Designing an antibody against the antirepressor YcgF

A tyrosine on an exposed strand, surrounded by helices and with its backbone open to hydrogen bonding, marks this site on YcgF, a blue light- and temperature-regulated antirepressor from Verrucomicrobiota. The binder is an antibody Fv. Every structure and every effect on binding here is computed, not measured.

The target, possibly one domain of the protein: MSLVRLLYVSHLAKGCGPDELGKILEVSRRNNRKNGVTGALCYSARGFLQCLEGPAAAVNQLYRTIARDDRHLDVTLLDYADIQTRAFGDWSMAYVREDEIDRKILKRIRGAESFDPFDMAAGEAMDLLKEVVRERKEFLARQQAASED

The starting antibody: VH: DVQLQESGPSLVKPSQTLSLTCSVTGDSILLGSYSWIRKFPGNRLEYMGFVDYDGKTYYNPSLKSRISITRDTSKNQYYLDLNSVTTEDTATYYCANFTLKYWGQGTLVTVSA VL: DIVLTQSPATLSVTPGNSVSLSCRASQSVGTSLHWYQQKSHESPRLLIKYADTLESGIPSRFSGSGSGTDFTLSINSVETEDFGMYFCQQYNRAYSTFGGGTKLEIK

The predicted pose of the binder on its target:
């Protein structure tokens, strides 16, 4: 089975509150682990940006499920490609909120201090996800080292 | 509009466990990480630890042997347990989100015989 | 532990004047340094994140600068509601730590 990467953006429907979204994400993280899907999600009031990685059958099925879900509006595919290695393989779904993103990253990639996933080219969106997830991973590794031992 | 509120006893005896609850409204604890901070008499702030969105916990090493942060995602609440308290644990306890933008109002806990 | 040393401990100022508050880290924290205000009987309020980024809803008279080990919070034309405690906080290393605070008081 070939590994693929899928990148998409969407809006969250107004009727989906934070409590329901949180429960959806919990189920999604569990199902992704079961199905060999990894990825990253950046969330803001202006929309979702998500990367999914895994076996082609699992990723395509998940994307079809997302596209049919009433809680996702304007679902827009930015990129789909075969890959040799995962960018987010350590994460069933890495998650970053817009207000947790260092503005230097946004300015370097977008030339702006705010995040709007619908105004991003696929390359910019992928660079953003890679950068913010890398910073999160490094931060958590430092916390783990301090807490253990 | 995110709001956090601490609840629990205001008086705890030495050697007992200090237990506090943080209730979160306007956001889901599955969408972010949530922290406990305390302020001692004399205005010194101490970061105690946080629980991440996947439930993993990270603690200040000075508290590691005594602290536990847990959560109940069905109630959108998270909890602090601090074991074997002494009078030096007397402080105002705050819950807060990861970026420390949203804070609870604080609850004074006095450890006294 | 990263120690954050704030100076001065107390700063007396007449409203309308400008001030700068210092925070020095014992090791580099990059730009992962944040500033808070706390008034009596209130919770801390985030002012500046990532050394120089003004939090939404904070008056533009507040600004921050610095990187690495030396950081400054500036208040242009201090207003009466600005009096209180100011803390710096780092999140770059190990676990988060706070500075000891600077009290801003009326002269």
């Amino acid at each position: 089975m070939s590994l693929v990467r899928l990148l998409y953006v969407s809006h969250l429907a107004k009727g989906c509150g934070p409590d329901e979204l949180g429960k959806i994400l919990e189920v999604s993280r569990r199902n992704n682990r079961k199905n060999g899907v990894t990825g990253a999600l950046c969330y803001s009031a202006r929309g979702f940006l998500q990367c999914l990685e895994g076996p082609a059958a699992a990723v395509n099925q998940l994307y079809r499920t997302i596209a049919r879900d009433d809680r996702h509006l304007d679902v827009t595919l930015l990129d789909y490609a075969d890959i040799q290695t995962r960018a987010f393989g350590d994460w069933s779904m890495a998650y970053v909120r817009e207000d947790e993103i260092d503005r230097k990253i946004l300015k370097r990639i977008r030339g702006a201090e705010s995040f709007d996933p619908f105004d991003m080219a696929a390359g910019e969106a992928m660079d953003l996800l890679k950068e913010v997830v890398r910073e999160r991973k490094e931060f958590l590794a430092r916390q783990q080292a301090a807490s253990e031992d | 509009d995110v709001q956090l509120q601490e609840s629990g006893p205001s008086l705890v005896k030495p050697s007992q466990t200090l237990s506090l609850t943080c209730s979160v409204t306007g956001d889901s604890i599955l969408l972010g990480s949530y922290s406990w901070i305390r302020k001692f008499p004399g205005n010194r702030l101490e970061y105690m630890g946080f629980v991440d969105y996947d439930g993993k916990t990270y603690y200040n090493p000075s508290l590691k042997s005594r602290i536990s942060i847990t959560r109940d995602t069905s109630k959108n609440q998270y909890y602090l347990d601090l074991n074997s308290v002494t009078t030096e644990d007397t402080a105002t306890y705050y819950c807060a989100n990861f970026t420390l933008k949203y804070w609870g109002q604080g609850t004074l806990v006095t450890v006294s015989a | 532990d990263i120690v954050l040393t704030q100076s001065p401990a107390t700063l007396s100022v007449t409203p309308g004047n400008s001030v700068s508050l210092s925070c020095r880290a014992s090791q580099s924290v990059g730009t992962s340094l944040h500033w808070y205000q706390q008034k009596s009987h209130e919770s801390p309020r985030l002012l500046i994140k990532y050394a120089d980024t003004l939090e939404s809803g904070i008056p533009s008279r507040f600004s921050g600068s610095g990187s690495g080990t030396d950081f400054t919070l500036s208040i242009n034309s201090v207003e009466t509601e600005d009096f209180g405690m100011y803390f710096c906080q780092q999140y770059n290393r190990a676990y988060s730590t706070f500075g000891g605070g600077t009290k801003l008081e009326i002269k």

H: and L: mark heavy- and light-chain residues, numbered sequentially along each chain, and unprefixed residues belong to the target. Each candidate is built from and compared with the reference, the best design so far.

What happens with isoleucine in place of H:Thr99 and glutamine in place of L:Arg93? The modelled interaction gets stronger, and this candidate becomes the reference. In CDR-H3, isoleucine lies against Glu100 as threonine did, perhaps offering more nonpolar surface. In CDR-L3, both old and new residues only graze Arg142, but glutamine removes a positive charge near it. Either substitution could be responsible.

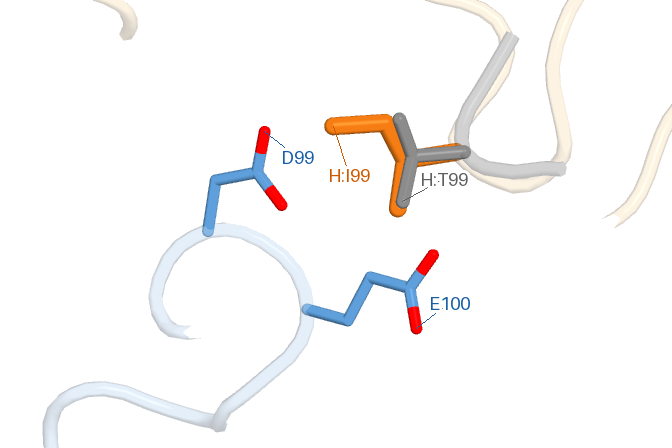
Isoleucine (orange) in place of H:Thr99 (gray), with the target's Asp99 and Glu100 in blue. The close-ups each come from a single predicted structure, whose polar contacts are dashed; the text follows the consensus of the predictions, so the two can differ.

How does the design fare with aspartate in place of H:Ser28 and phenylalanine in place of H:Tyr53? It ranks far worse. The CDR-H1 residue shifts its contact from Pro18 to Gly22. In CDR-H2, the ring keeps Arg29 but trades Tyr95 for Trp91. The missing hydroxyl may matter, since H:Tyr53 hydrogen-bonds to the Tyr95 backbone in the starting design, though the aspartate may share the blame.

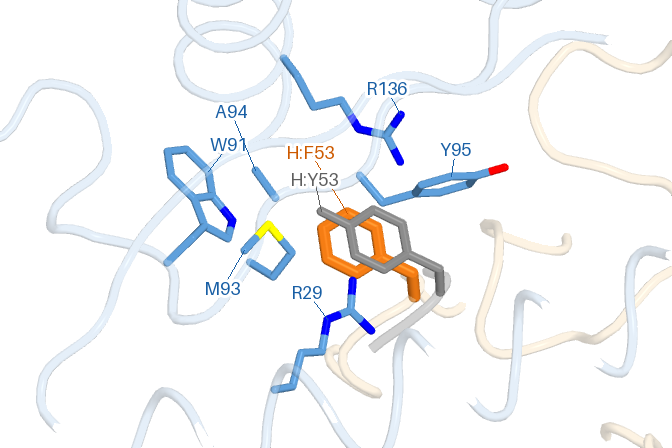
Phenylalanine in place of H:Tyr53, with Arg29, Trp91 and Tyr95.

What of asparagine in place of L:Tyr91 and valine in place of L:Tyr95? Predicted binding is stronger, and both are carried forward. The asparagine still rests on Phe139, while the valine gives up the tyrosine's faint contact with Gln143 and Ala146. CDR-L3 evidently can spare these rings, but the contacts do not explain the gain.

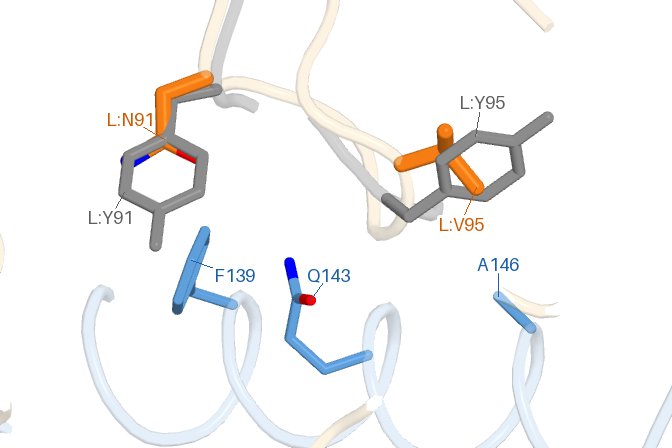
Asparagine in place of L:Tyr91 and valine in place of L:Tyr95, with Phe139, Gln143 and Ala146.

What follows from leucine in place of H:Asp27 and proline in place of H:Phe50? The pair is predicted to be strongly deleterious, and the antibody can no longer be placed reliably. Leucine cannot reproduce the CDR-H1 salt bridge to Arg97. Proline removes a CDR-H2 ring that covers Phe139, Leu140 and Gln143, and may also distort the backbone.

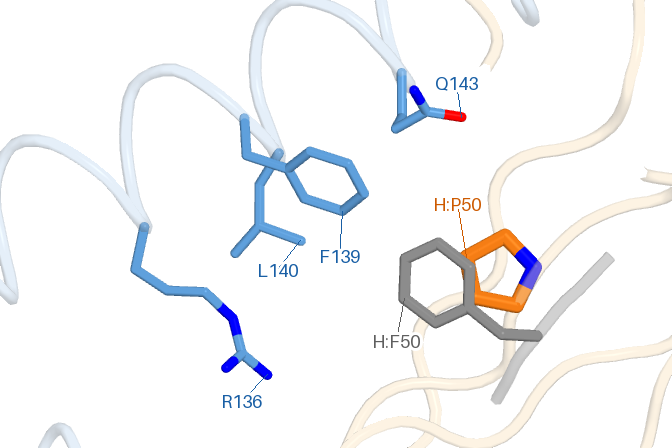
Proline in place of H:Phe50, with Phe139, Leu140 and Gln143.

How do asparagine in place of H:Gly32 and aspartate in place of L:Thr31 compare with the reference? The modelled interaction gets weaker. The asparagine presses on Arg97, which glycine only brushes. In CDR-L1, aspartate gains a salt bridge to Lys104 but replaces a hydrogen bond to Asp102 with a close approach of negative charges. Repulsion there, or crowding in CDR-H1, may outweigh the new bridge.

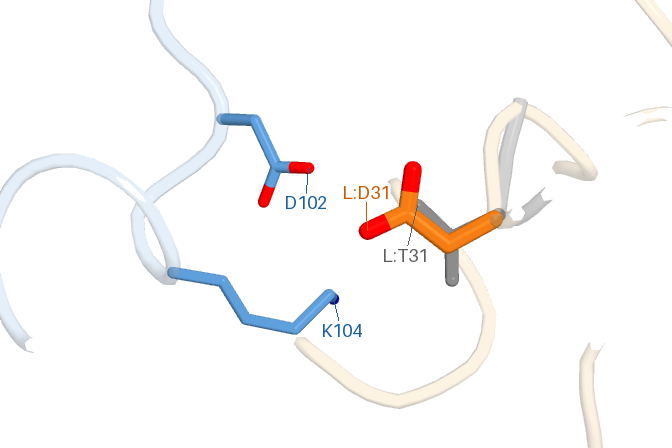
Aspartate in place of L:Thr31, with Asp102 and Lys104.

What is the effect of tyrosine in place of L:Lys49, isoleucine in place of L:Tyr50 and glutamine in place of L:Thr53? Predicted binding is much weaker. In CDR-L2, L:Tyr50 lies on Asp102 and hydrogen-bonds with Glu100 and Lys104, whereas isoleucine meets only Arg103. The glutamine moves from Arg103 to Glu113, which the new framework tyrosine also skims. Heavy-chain contacts with Phe139 and Arg29 vanish too, suggesting a shifted pose that cancels any benefit of removing the lysine near Arg103.

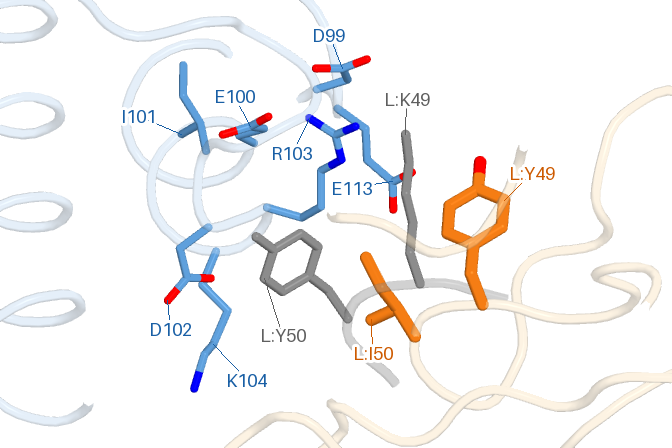
Isoleucine in place of L:Tyr50 and tyrosine in place of L:Lys49, with Glu100, Asp102, Arg103, Lys104 and Glu113.

What happens with lysine in place of H:Gly32 and asparagine in place of H:Tyr58? This candidate ranks far worse, with no dependable binding pose. Lysine would bring bulk and positive charge beside Arg97, and asparagine removes a CDR-H2 ring from Leu140 and Gln143. Both replacements of the glycine accompany losses, hinting at limited room, though neither is tested alone.

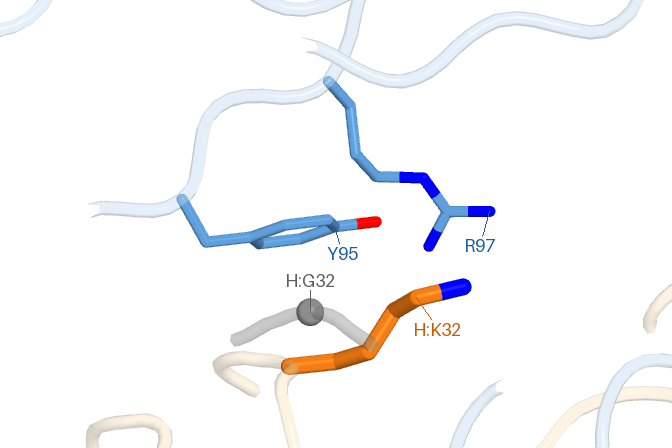
Lysine in place of H:Gly32, laid onto the earlier design's pose, with Tyr95 and Arg97.

What about valine in place of both H:Leu31 and L:Tyr50? Predicted binding is weaker. In CDR-H1, valine keeps the backbone hydrogen bonds to Tyr95 and Arg97 and still touches Pro18, Leu21 and Tyr95, but no longer reaches Gly22. The light-chain valine makes no lasting contact. A new salt bridge from H:Asp54 to Arg29 apparently cannot make up for the shorter side chains.

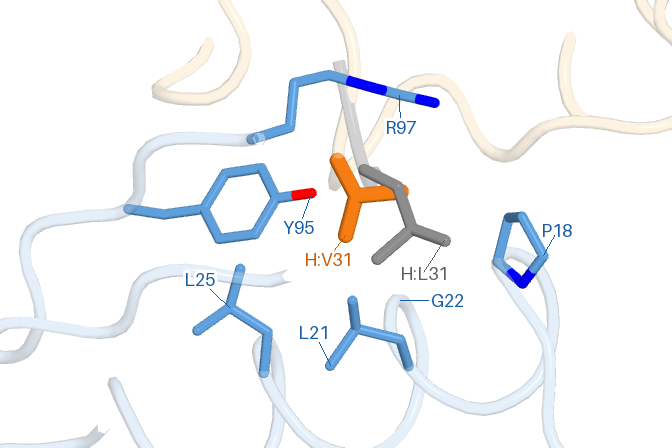
Valine in place of H:Leu31, with Pro18, Leu21, Gly22, Tyr95 and Arg97.

Where do glycine in place of H:Leu31 and leucine in place of H:Phe98 leave the design? It ranks worse. Glycine loses both the nonpolar packing and the backbone bonds to the strand, and H:Tyr53 also lets go of Tyr95. In CDR-H3, leucine retains Phe139 but not Arg136. H:Leu31 may normally steady its loop by nestling against the target.

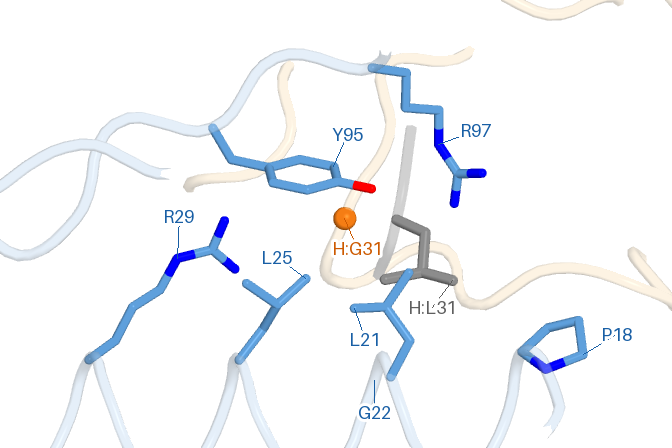
Glycine in place of H:Leu31, with Pro18, Leu21, Leu25, Tyr95 and Arg97.

What results from proline in place of H:Leu31 and aspartate in place of L:Thr31? The modelled interaction gets much weaker, and the pose becomes uncertain. Proline lacks leucine's reach and an amide hydrogen, and its rigid backbone may not pair with the strand. The aspartate appears earlier in a milder loss, which points toward the proline, although its companion substitution there is different.

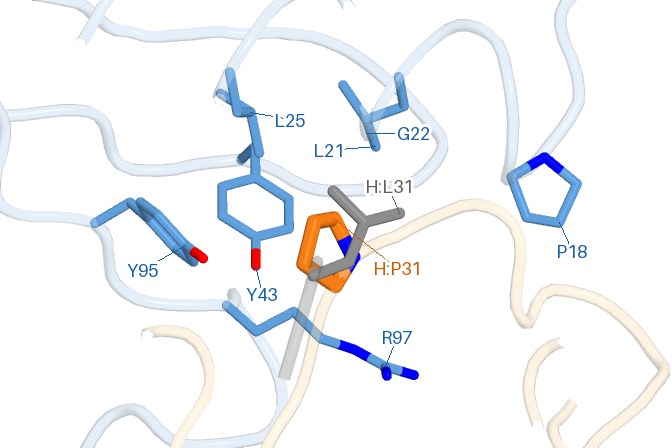
Proline in place of H:Leu31, with Pro18, Leu21, Tyr95 and Arg97.

How does the design respond to leucine in place of H:Tyr53 and serine in place of H:Ile99? The combination is predicted to be deleterious. Leucine keeps Arg29 but loses the packing and hydrogen bond at Tyr95, while serine slips off Asp99 and Glu100. The backbone bonds of H:Leu31 and the salt bridge from H:Asp52 to Arg136 also disappear, so these contacts probably support one another.

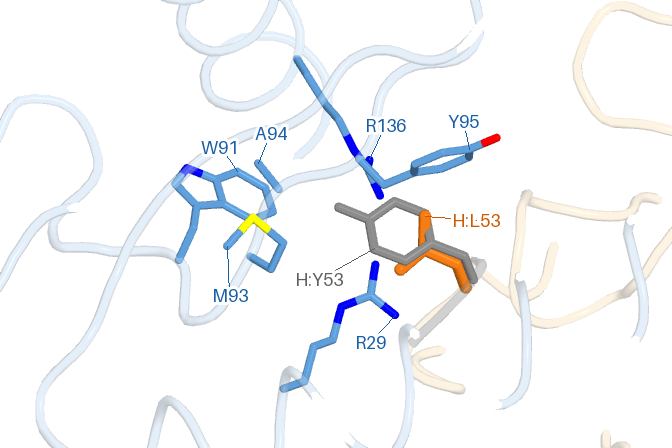
Leucine in place of H:Tyr53, with Arg29, Tyr95 and Arg136.

What do tryptophan in place of H:Tyr34, lysine in place of L:Ser32 and proline in place of L:Val95 do? The candidate ranks better and becomes the reference. The contacts offer no explanation: the CDR-H1 tryptophan and CDR-L3 proline, like their predecessors, have no stable contact with the target, and the CDR-L1 lysine brings positive charge near Arg142. L:Thr31 even loses its hydrogen bond to Asp102. An indirect effect on loop shape is possible.

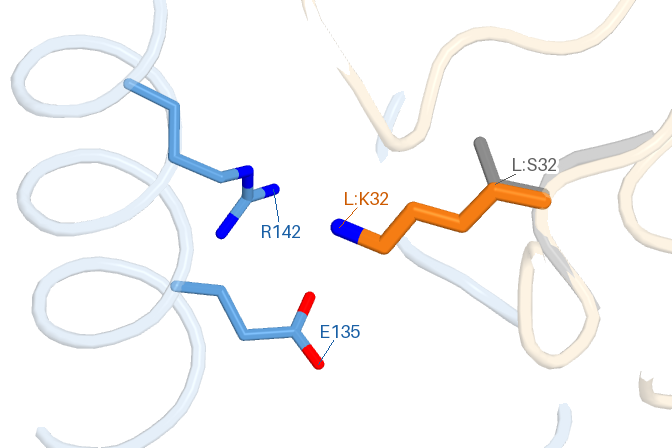
Lysine in place of L:Ser32, with Glu135 and Arg142.

What comes of threonine in place of H:Tyr58 and glutamate in place of L:Asn92? Predicted binding is far weaker. Threonine keeps Gln143 and hydrogen-bonds to Gln144 but leaves Leu140. The CDR-L3 glutamate keeps the backbone bond to Arg142 and adds a salt bridge, while H:Leu31 loses its bond to Tyr95. As with asparagine at H:58, a small polar residue seems a poor substitute for the ring.

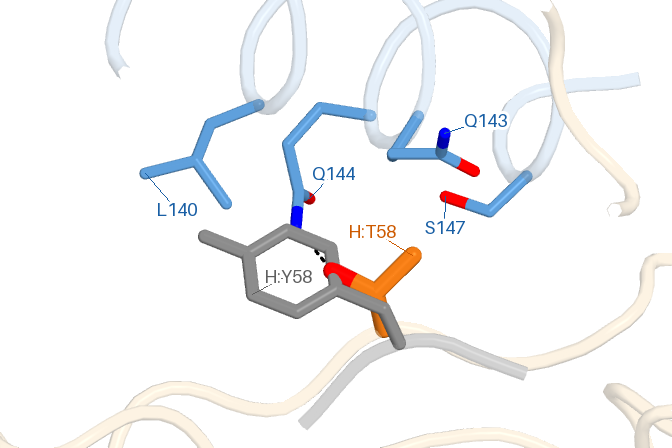
Threonine in place of H:Tyr58, with Leu140, Gln143 and Gln144.

And what of leucine in place of both H:Asp27 and H:Tyr53, with histidine in place of H:Phe98? The design ranks far worse. The salt bridge to Arg97 is gone, the leucine at H:53 only skims Arg29 and Tyr95, and histidine keeps Phe139 but loses Glu100 and Arg136. CDR-H1 also loosens from Pro18, Gly22 and Tyr95. Any of these substitutions could contribute.

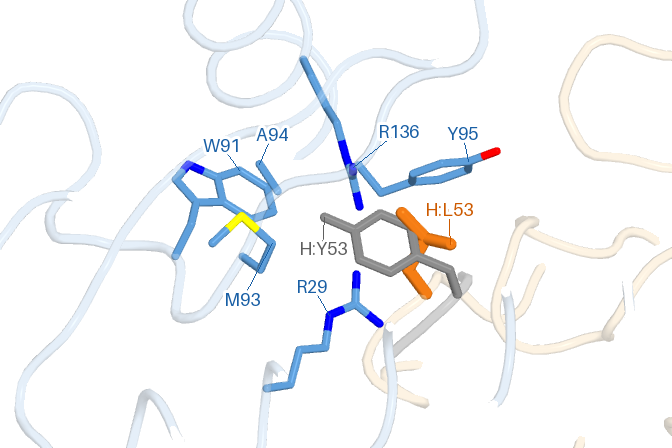
Leucine in place of H:Tyr53, with Arg29, Tyr95 and Arg136.

The best design overall carries H:Trp34, H:Ile99, L:Lys32, L:Asn91, L:Gln93 and L:Pro95. It ranks far better than the start, and its interface is predicted with confidence.

Its sequence: VH: DVQLQESGPSLVKPSQTLSLTCSVTGDSILLGSWSWIRKFPGNRLEYMGFVDYDGKTYYNPSLKSRISITRDTSKNQYYLDLNSVTTEDTATYYCANFILKYWGQGTLVTVSA VL: DIVLTQSPATLSVTPGNSVSLSCRASQSVGTKLHWYQQKSHESPRLLIKYADTLESGIPSRFSGSGSGTDFTLSINSVETEDFGMYFCQQNNQAPSTFGGGTKLEIK

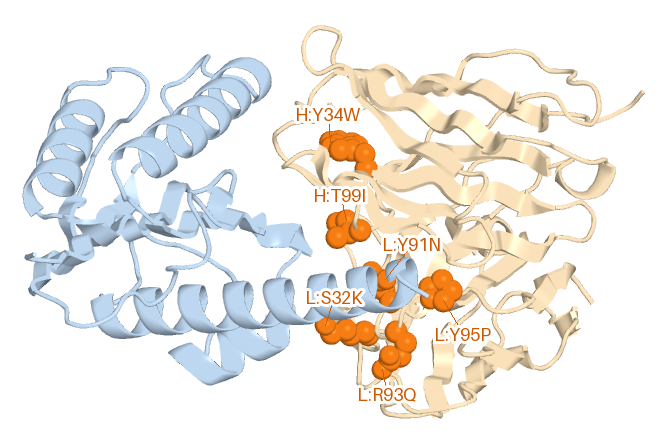
The whole final complex, with the target pale blue, the binder pale orange and side chains that differ from the start as orange spheres.

Because substitutions come in groups, lessons about single positions remain inferences. Around Tyr95, the predictions favor leucine at H:31, packed against Pro18 and Leu21 with its backbone bonded to the strand, and tyrosine at H:53, supplying both ring and hydroxyl. They favor aspartate at H:27 opposite Arg97 and glycine at H:32.

Along the helix from Arg136 to Gln144, the favored design keeps aromatic side chains at H:50, H:58 and H:98, with H:Asp52 paired to Arg136. From Asp99 to Lys104, it uses isoleucine at H:99 and tyrosine at L:50. Smaller residues are acceptable at L:91 and L:95.

The predictions argue against shrinking the principal nonpolar and aromatic contacts, placing proline at H:31 or H:50, adding bulk at H:32 or setting an acid beside Asp102. New salt bridges do not rescue candidates that give up the central packing.